# Redesigning a nanobody against a glucose-specific EIIA component

The starting design was a nanobody (VHH) modelled with all three CDR loops against the PTS system glucose-specific EIIA component of Oceanobacillus iheyensis. Nothing was measured: all structures and effects on binding were computed.

Target sequence: MFKNLFKIKEREPKEITVVAPITGEIIPLEEVPDPVFAQKMMGEGVAVKPANGEVISPVDGEVKLVFQTKHAIIVEAENNAEILIHIGLDTVNLEGEGFTAHVKDGDIVKVGDKLMSFDIATIEEKATSSITPIIISNTDNVREVKNIKVTEVTAGENQILQVIN

Starting design: ELQLVESGGGLVQAGGSLTVSCAASGRTISNSILGWSRQAPGKERELVAGIGRGGRTPYADSVKGRFTISRDNAKNTLYLQMNSLKPEDTAMYYCAALGDFGDDGRWDAGSSYWGQGTQVTVSG

Numbering runs sequentially along each chain, not by an antibody scheme. Binder Ile33 in CDR1 rested on a hydrophobic patch of target Val36, Met41 and Met42, and Leu98 in CDR3 also met Val36. In CDR2, Arg53 made a backbone-to-backbone hydrogen bond with target Met41, formed a salt bridge with Glu82 and lay against Ser137. Binder Arg56 hydrogen-bonded to the backbone of target Lys40 and lay along Thr139 and Asp140, forming a salt bridge with the latter.

Each candidate was built on and compared with the parent, the best design up to that point.

## 1. Pro58Val

With Pro58Val in place, predicted binding fell. The CDR2 proline had only grazed target Met41, and the candidate could not be placed reliably. So light a contact did not explain the loss, though proline's rigidity may have helped shape the loop.

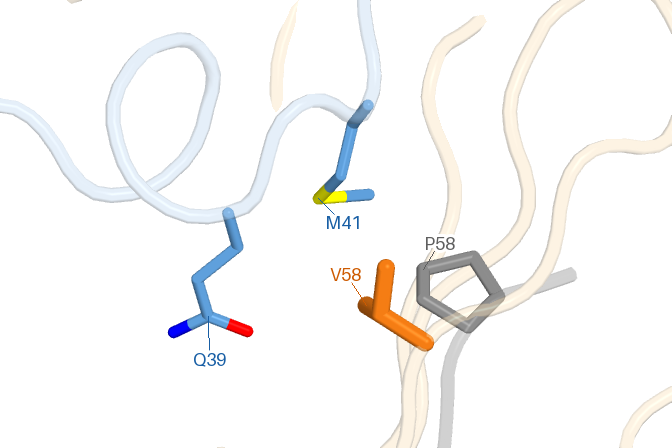
Pro58Val near target Gln39 and Met41, with the old side chain gray, the new one orange and target residues blue. These views use one predicted model apiece and draw its polar contacts as dashes; the text goes by what most predictions agree on, which may be fewer bonds.

## 2. Gly52Ser + Pro58Val + Gly105Tyr + Arg106Tyr

As for Gly52Ser + Pro58Val + Gly105Tyr + Arg106Tyr, the modelled nanobody probably ended up binding worse. Binder Gly52 and Pro58 had brushed target Met41, while the two CDR3 positions had no stable contacts. No dependable pose emerged. Pro58Val, unfavorable alone, may have contributed.

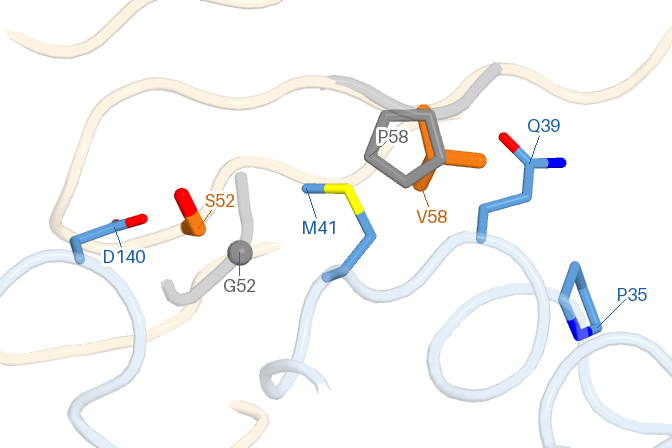
Pro58Val and Gly52Ser near target Pro35, Gln39, Met41 and Asp140, with the parent overlaid on the new pose.

## 3. Ile33Tyr + Leu98Met + Gly105Tyr + Arg106Phe

Ile33Tyr + Leu98Met + Gly105Tyr + Arg106Phe was predicted to disfavor complex formation. Both binder residues covering target Val36 were replaced, and the pose became uncertain. Tyrosine may have been too bulky for position 33, but that substitution was not isolated.

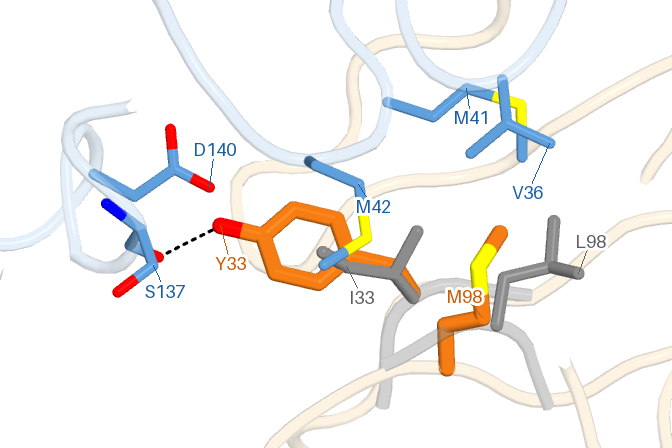
Ile33Tyr and Leu98Met near target Val36, Met41 and Met42, with the parent overlaid on the new pose.

## 4. Asp108Leu

The Asp108Leu variant's predicted grip was about as tight as before, and the parent was retained. This CDR3 aspartate had skimmed target Val92, and leucine found no lasting partner, so the added hydrophobicity brought no new packing.

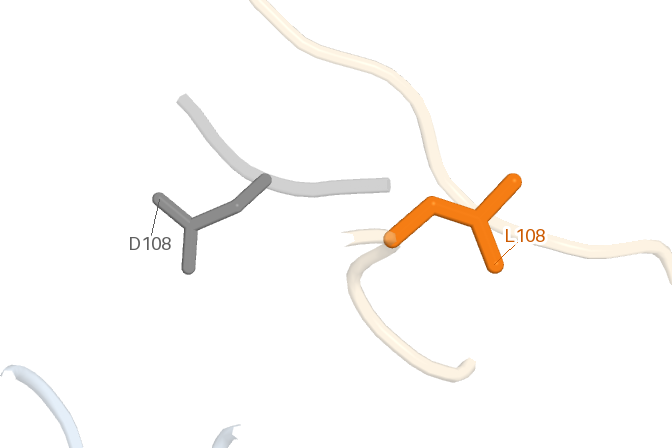
Asp108Leu, with the parent overlaid on the new pose and no target residue close enough to draw.

## 5. Gly52Met

The substitution Gly52Met was made, and the computed outcome was a decline in binding. Glycine had sat just within reach of target Met41, and the methionine variant had no reliable pose. There may have been too little room here for a long side chain.

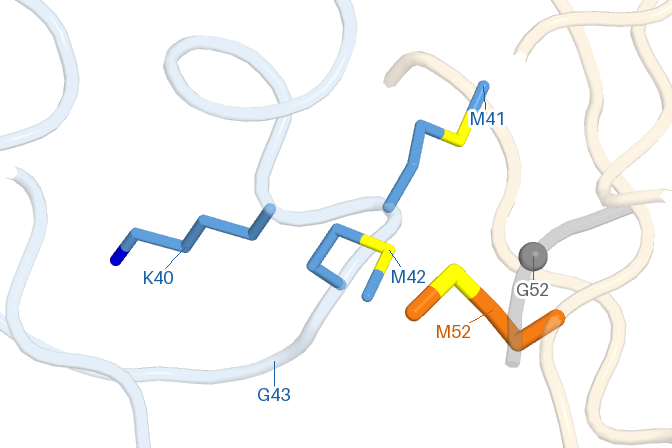
Gly52Met near target Lys40, Met41, Met42 and Gly43.

## 6. Arg56Trp

Placed in the parent, Arg56Trp seemed inconsequential for predicted binding and was not kept. Tryptophan cannot reproduce arginine's salt bridge to target Asp140. Its broad ring might have compensated through packing, but the pose was too uncertain to tell.

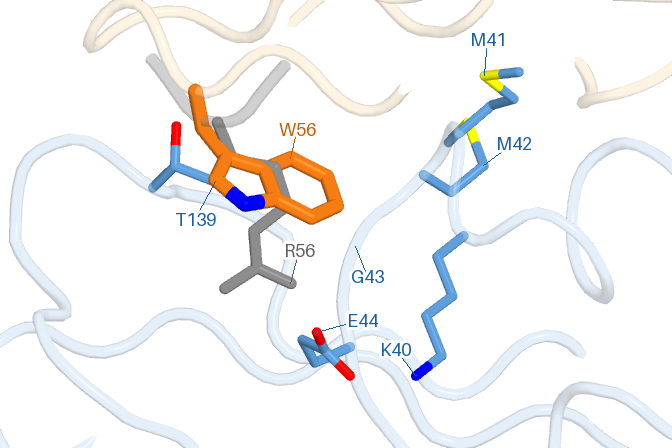
Arg56Trp near target Lys40, Glu44 and Thr139, with the parent overlaid on the new pose.

## 7. Arg56His

With Arg56His in place, modelled binding weakened, and no clear pose was found. Shorter and mostly uncharged, histidine plausibly offered neither arginine's reach to target Asp140 and the Lys40 backbone nor tryptophan's large surface.

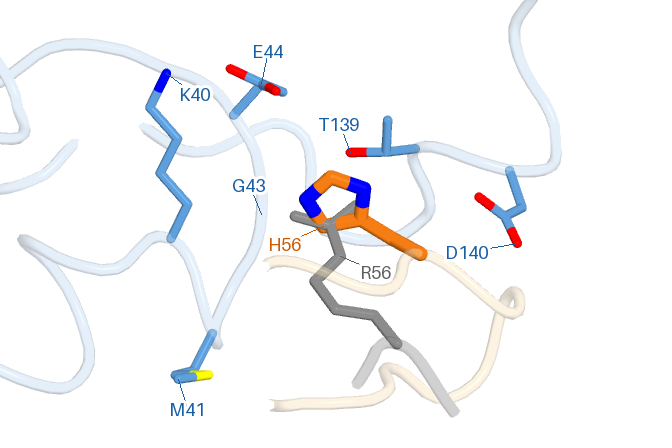
Arg56His near target Lys40, Thr139 and Asp140.

## 8. Asp104Gln

As for Asp104Gln, the nanobody was predicted to bind about as well as before, so the parent stayed. The CDR3 aspartate had only marginal contact with target Gln68. Glutamine could not be placed with confidence, but the result suggested that this charge mattered little.

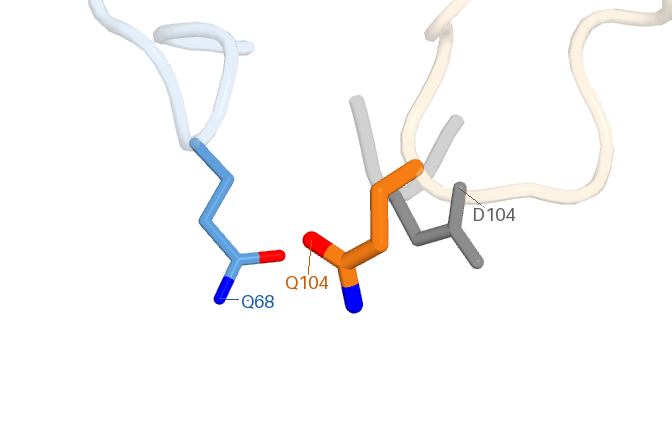
Asp104Gln near target Gln68.

## 9. Ile51Trp + Gly52Met + Gly105Ile + Asp108Arg

Ile51Trp + Gly52Met + Gly105Ile + Asp108Arg was expected to hinder complex formation. Binder Ile51 and Gly52 had lightly touched target Met41, Asp108 had grazed target Val92, and Gly105 had no regular partner. The new pose was unresolved. Gly52Met, already unfavorable alone, could have accounted for the decline.

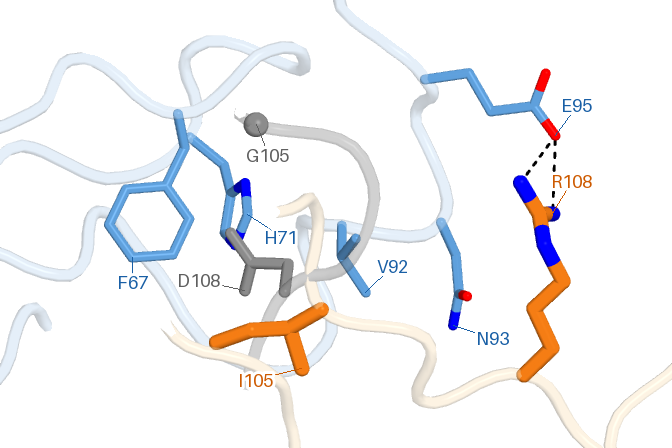
Asp108Arg and Gly105Ile near target Phe67, His71 and Val92, with the parent overlaid on the new pose.

## 10. Ile33Val + Pro58Val + Gly105Asn + Ala109Val

The computed grip of the Ile33Val + Pro58Val + Gly105Asn + Ala109Val variant was essentially unchanged, and the starting design remained the parent. Valine trimmed binder position 33 on the hydrophobic patch, while positions 105 and 109 had lacked stable contacts. The other substitutions may have offset Pro58Val, but no trustworthy pose showed how.

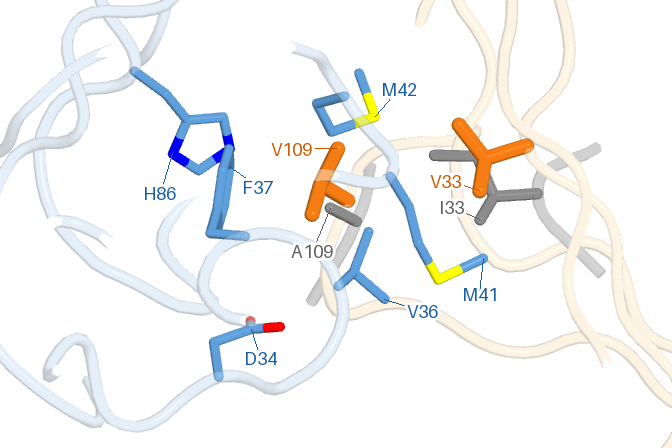
Ala109Val and Ile33Val near target Val36, Phe37, Met41 and Met42.

## 11. Ser32Thr + Gly102Asp + Asp103Trp + Asp108Ser

The binder received Ser32Thr + Gly102Asp + Asp103Trp + Asp108Ser, and the predicted outcome was a slight improvement. All four were carried forward. Binder positions 32, 102 and 103 had no persistent contact before or after, and Ser108 skimmed target Val92 as aspartate had. The contacts did not explain the gain.

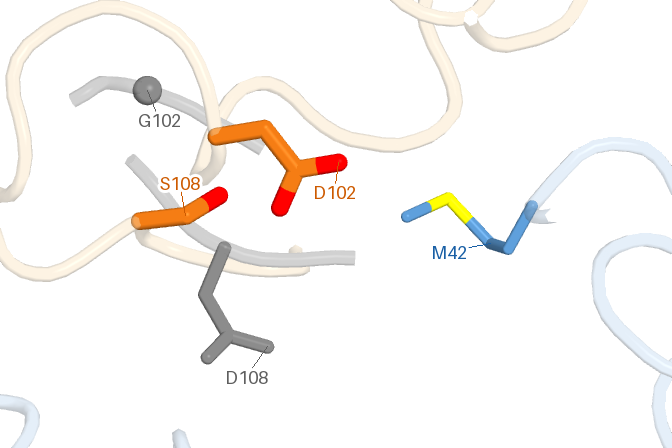
Asp108Ser and Gly102Asp with target Met42, the parent overlaid on the new pose.

## 12. Gly105Tyr

Added to the new parent, Gly105Tyr appeared favorable to modelled binding and was kept. Where glycine had no stable partner, tyrosine reached from CDR3 to touch target Leu65 and Phe67 lightly. An aromatic ring suits such nonpolar neighbors, although replacing a flexible glycine may also have steadied the loop.

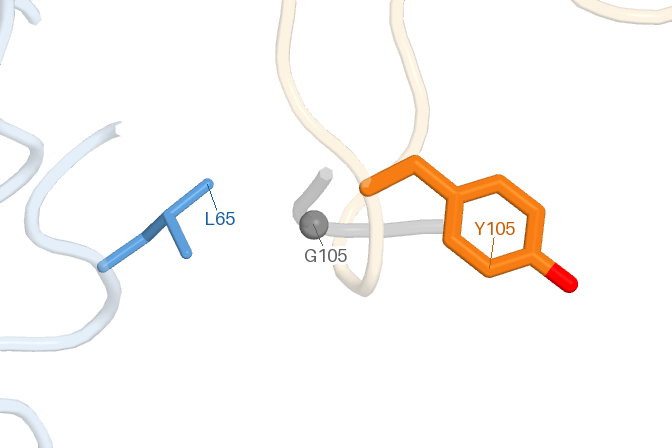
Gly105Tyr near target Leu65.

## 13. Gly52Ile + Arg56Glu + Asp102Thr + Ser111Met

With Gly52Ile + Arg56Glu + Asp102Thr + Ser111Met in place, predicted binding fell sharply, and no reliable pose remained. In this parent, Arg56 formed salt bridges with target Glu44 and Asp140, which would probably repel glutamate. Ile52 may also have crowded target Met41. Binder Ser111 had only brushed target Val92 and Asn93, and Asp102 had no lasting contact. The individual effects could not be separated.

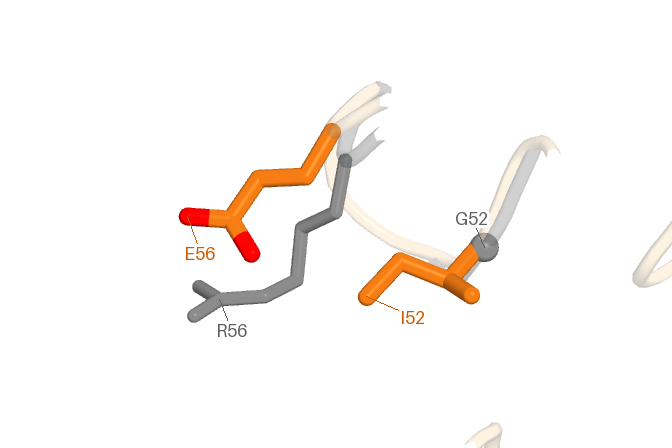
Arg56Glu and Gly52Ile, with the parent overlaid on the new pose and no target residue close enough to draw.

## 14. Ala109Val

As for Ala109Val, the modelled nanobody ended up binding about as well as the parent, which stayed. Alanine had rested on target Phe37. Valine added target Val36 and Met42, and binder Ser108 gained a hydrogen bond to target His71. However, binder Trp107 lost its packing against target Phe37, Met42 and His86, so gains and losses apparently cancelled.

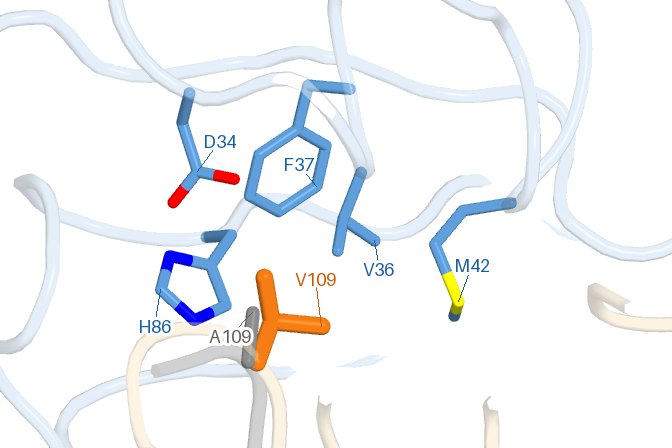
Ala109Val near target Val36, Phe37, Met42 and His86.

## 15. Leu98Phe

Leu98Phe was predicted to leave complex formation largely unaffected and was not adopted. Phenylalanine lay against target Val36 as leucine had, but the pose shifted. Binder Trp103 gained packing with target Met42, Leu65 and Phe67, while binder Phe101 left Met42 and binder Trp107 left Phe37 and Met42. Hydrophobic contact seemed merely to have been redistributed.

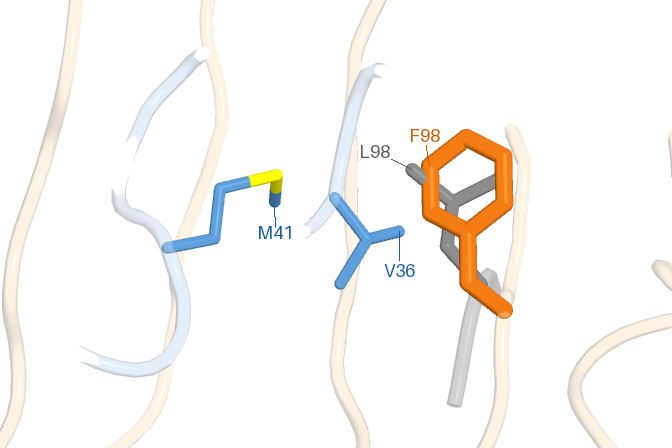
Leu98Phe near target Val36 and Met41.

## 16. Ile33Val + Gly52Ser + Leu98Phe + Ala109Val

The Ile33Val + Gly52Ser + Leu98Phe + Ala109Val variant's predicted grip was tighter, and it became the parent. In a shifted pose, binder Val33 kept target Met41 and Met42 but released Val36, while binder Phe98 covered Val36 and Met41. Binder position 109 moved from target Phe37 to Met42, Phe67, Leu84 and His86, and its backbone hydrogen-bonded to His71.

In CDR2, Ser52 and the Gly54 backbone gained hydrogen bonds to target Asp140. Binder Arg53 lost its backbone bond with target Met41 and its packing against Met42, and binder Pro58 came off target Gln39. Since Leu98Phe and Ala109Val had each been neutral alone, the gain may have come from the other substitutions or from the combination.

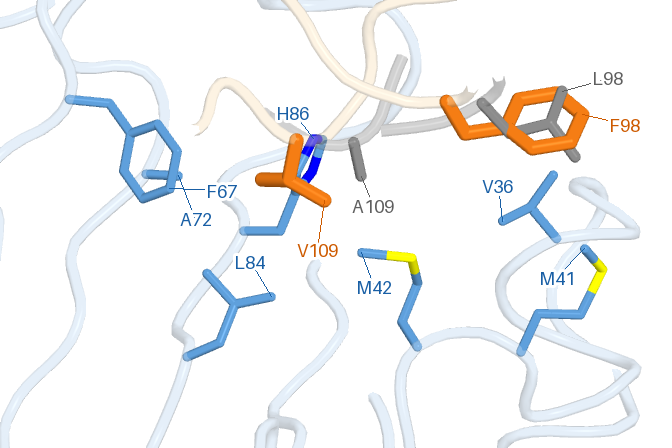
Ala109Val and Leu98Phe near target Val36, Met41, Met42, Phe67, Leu84 and His86, with the previous parent overlaid on the new pose.

## 17. Ser52Tyr + Arg56Glu + Trp107Tyr + Ser108Tyr

Ser52Tyr + Arg56Glu + Trp107Tyr + Ser108Tyr was introduced, and the computed outcome was a steep decline, with no dependable pose. Binder Ser52 and Arg56 had both held target Asp140, an arrangement that a bulky ring and a reversed charge plausibly disrupted. Binder Trp107 and Ser108 had only grazed target Phe67, with Ser108 also brushing His71 and Val92, but their replacement may have contributed.

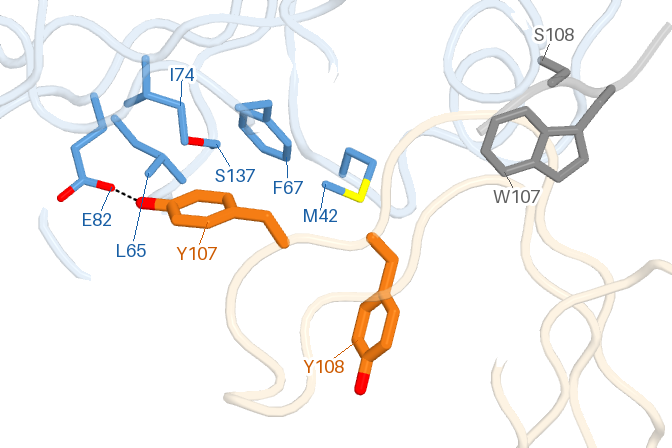
Trp107Tyr and Ser108Tyr near target Met42, Leu65 and Phe67, with the parent overlaid on the new pose.

## 18. Tyr59Ser

Placed in the parent, Tyr59Ser was probably unfavorable to predicted binding and was dropped. The CDR2 tyrosine had lightly touched target Gln39, whereas serine held no contact. Binder Val109 gained a backbone hydrogen bond to target His86, and binder Ser111 settled against target Val92. Packing was lost between binder Leu47 and target Met41, and between binder Arg56 and target Asp140, suggesting that the ring had supported the interface indirectly.

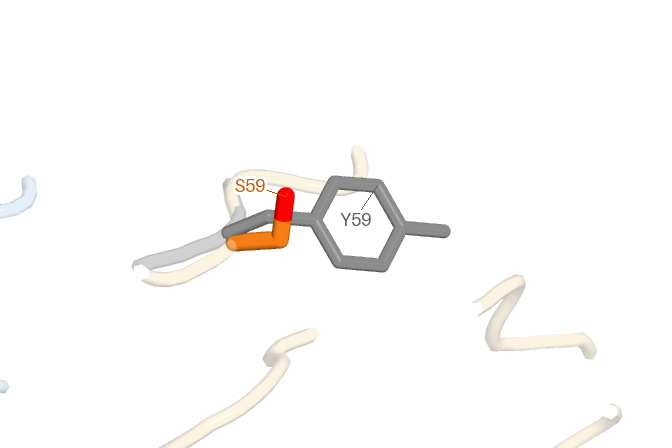
Tyr59Ser, with no target residue close enough to draw.

## The final design and what the predictions favored

Candidate 16 was the best overall and was predicted to bind far better than the start, with moderate confidence in its modelled interface. It carried Ser32Thr + Ile33Val + Gly52Ser + Leu98Phe + Gly102Asp + Asp103Trp + Gly105Tyr + Asp108Ser + Ala109Val.

Final design: ELQLVESGGGLVQAGGSLTVSCAASGRTISNTVLGWSRQAPGKERELVAGISRGGRTPYADSVKGRFTISRDNAKNTLYLQMNSLKPEDTAMYYCAAFGDFDWDYRWSVGSSYWGQGTQVTVSG

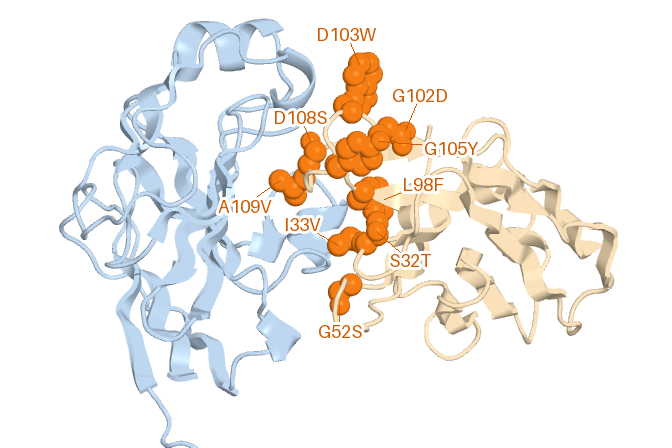
The final complex, with the target pale blue, the binder pale orange and side chains that differ from the start as orange spheres.

The predictions favored hydrophobic cover over target Val36, Met41 and Met42. Binder Val33 and Phe98 supplied it, along with framework Leu47 against target Pro35 and Met41. A compact nonpolar residue at binder position 109 extended that cover to target Phe67, Leu84 and His86. Tyrosine at binder position 105 was the only substitution to help on its own, though it was not among the main final contacts.

Beside this patch, the predictions favored hydrogen-bond donors and positive charge in CDR2. A small serine at 52, the Gly54 backbone and Arg56 converged on target Asp140, while Arg53 and Arg56 bonded to the target backbone at Ser137 and Lys40, respectively.

The predictions argued against bulky residues at binder position 52, histidine at 56, Pro58Val alone and probably Tyr59Ser. Glutamate at 56 also looked worth avoiding: it appeared in both of the steepest declines, though always alongside other substitutions, including a large residue at 52.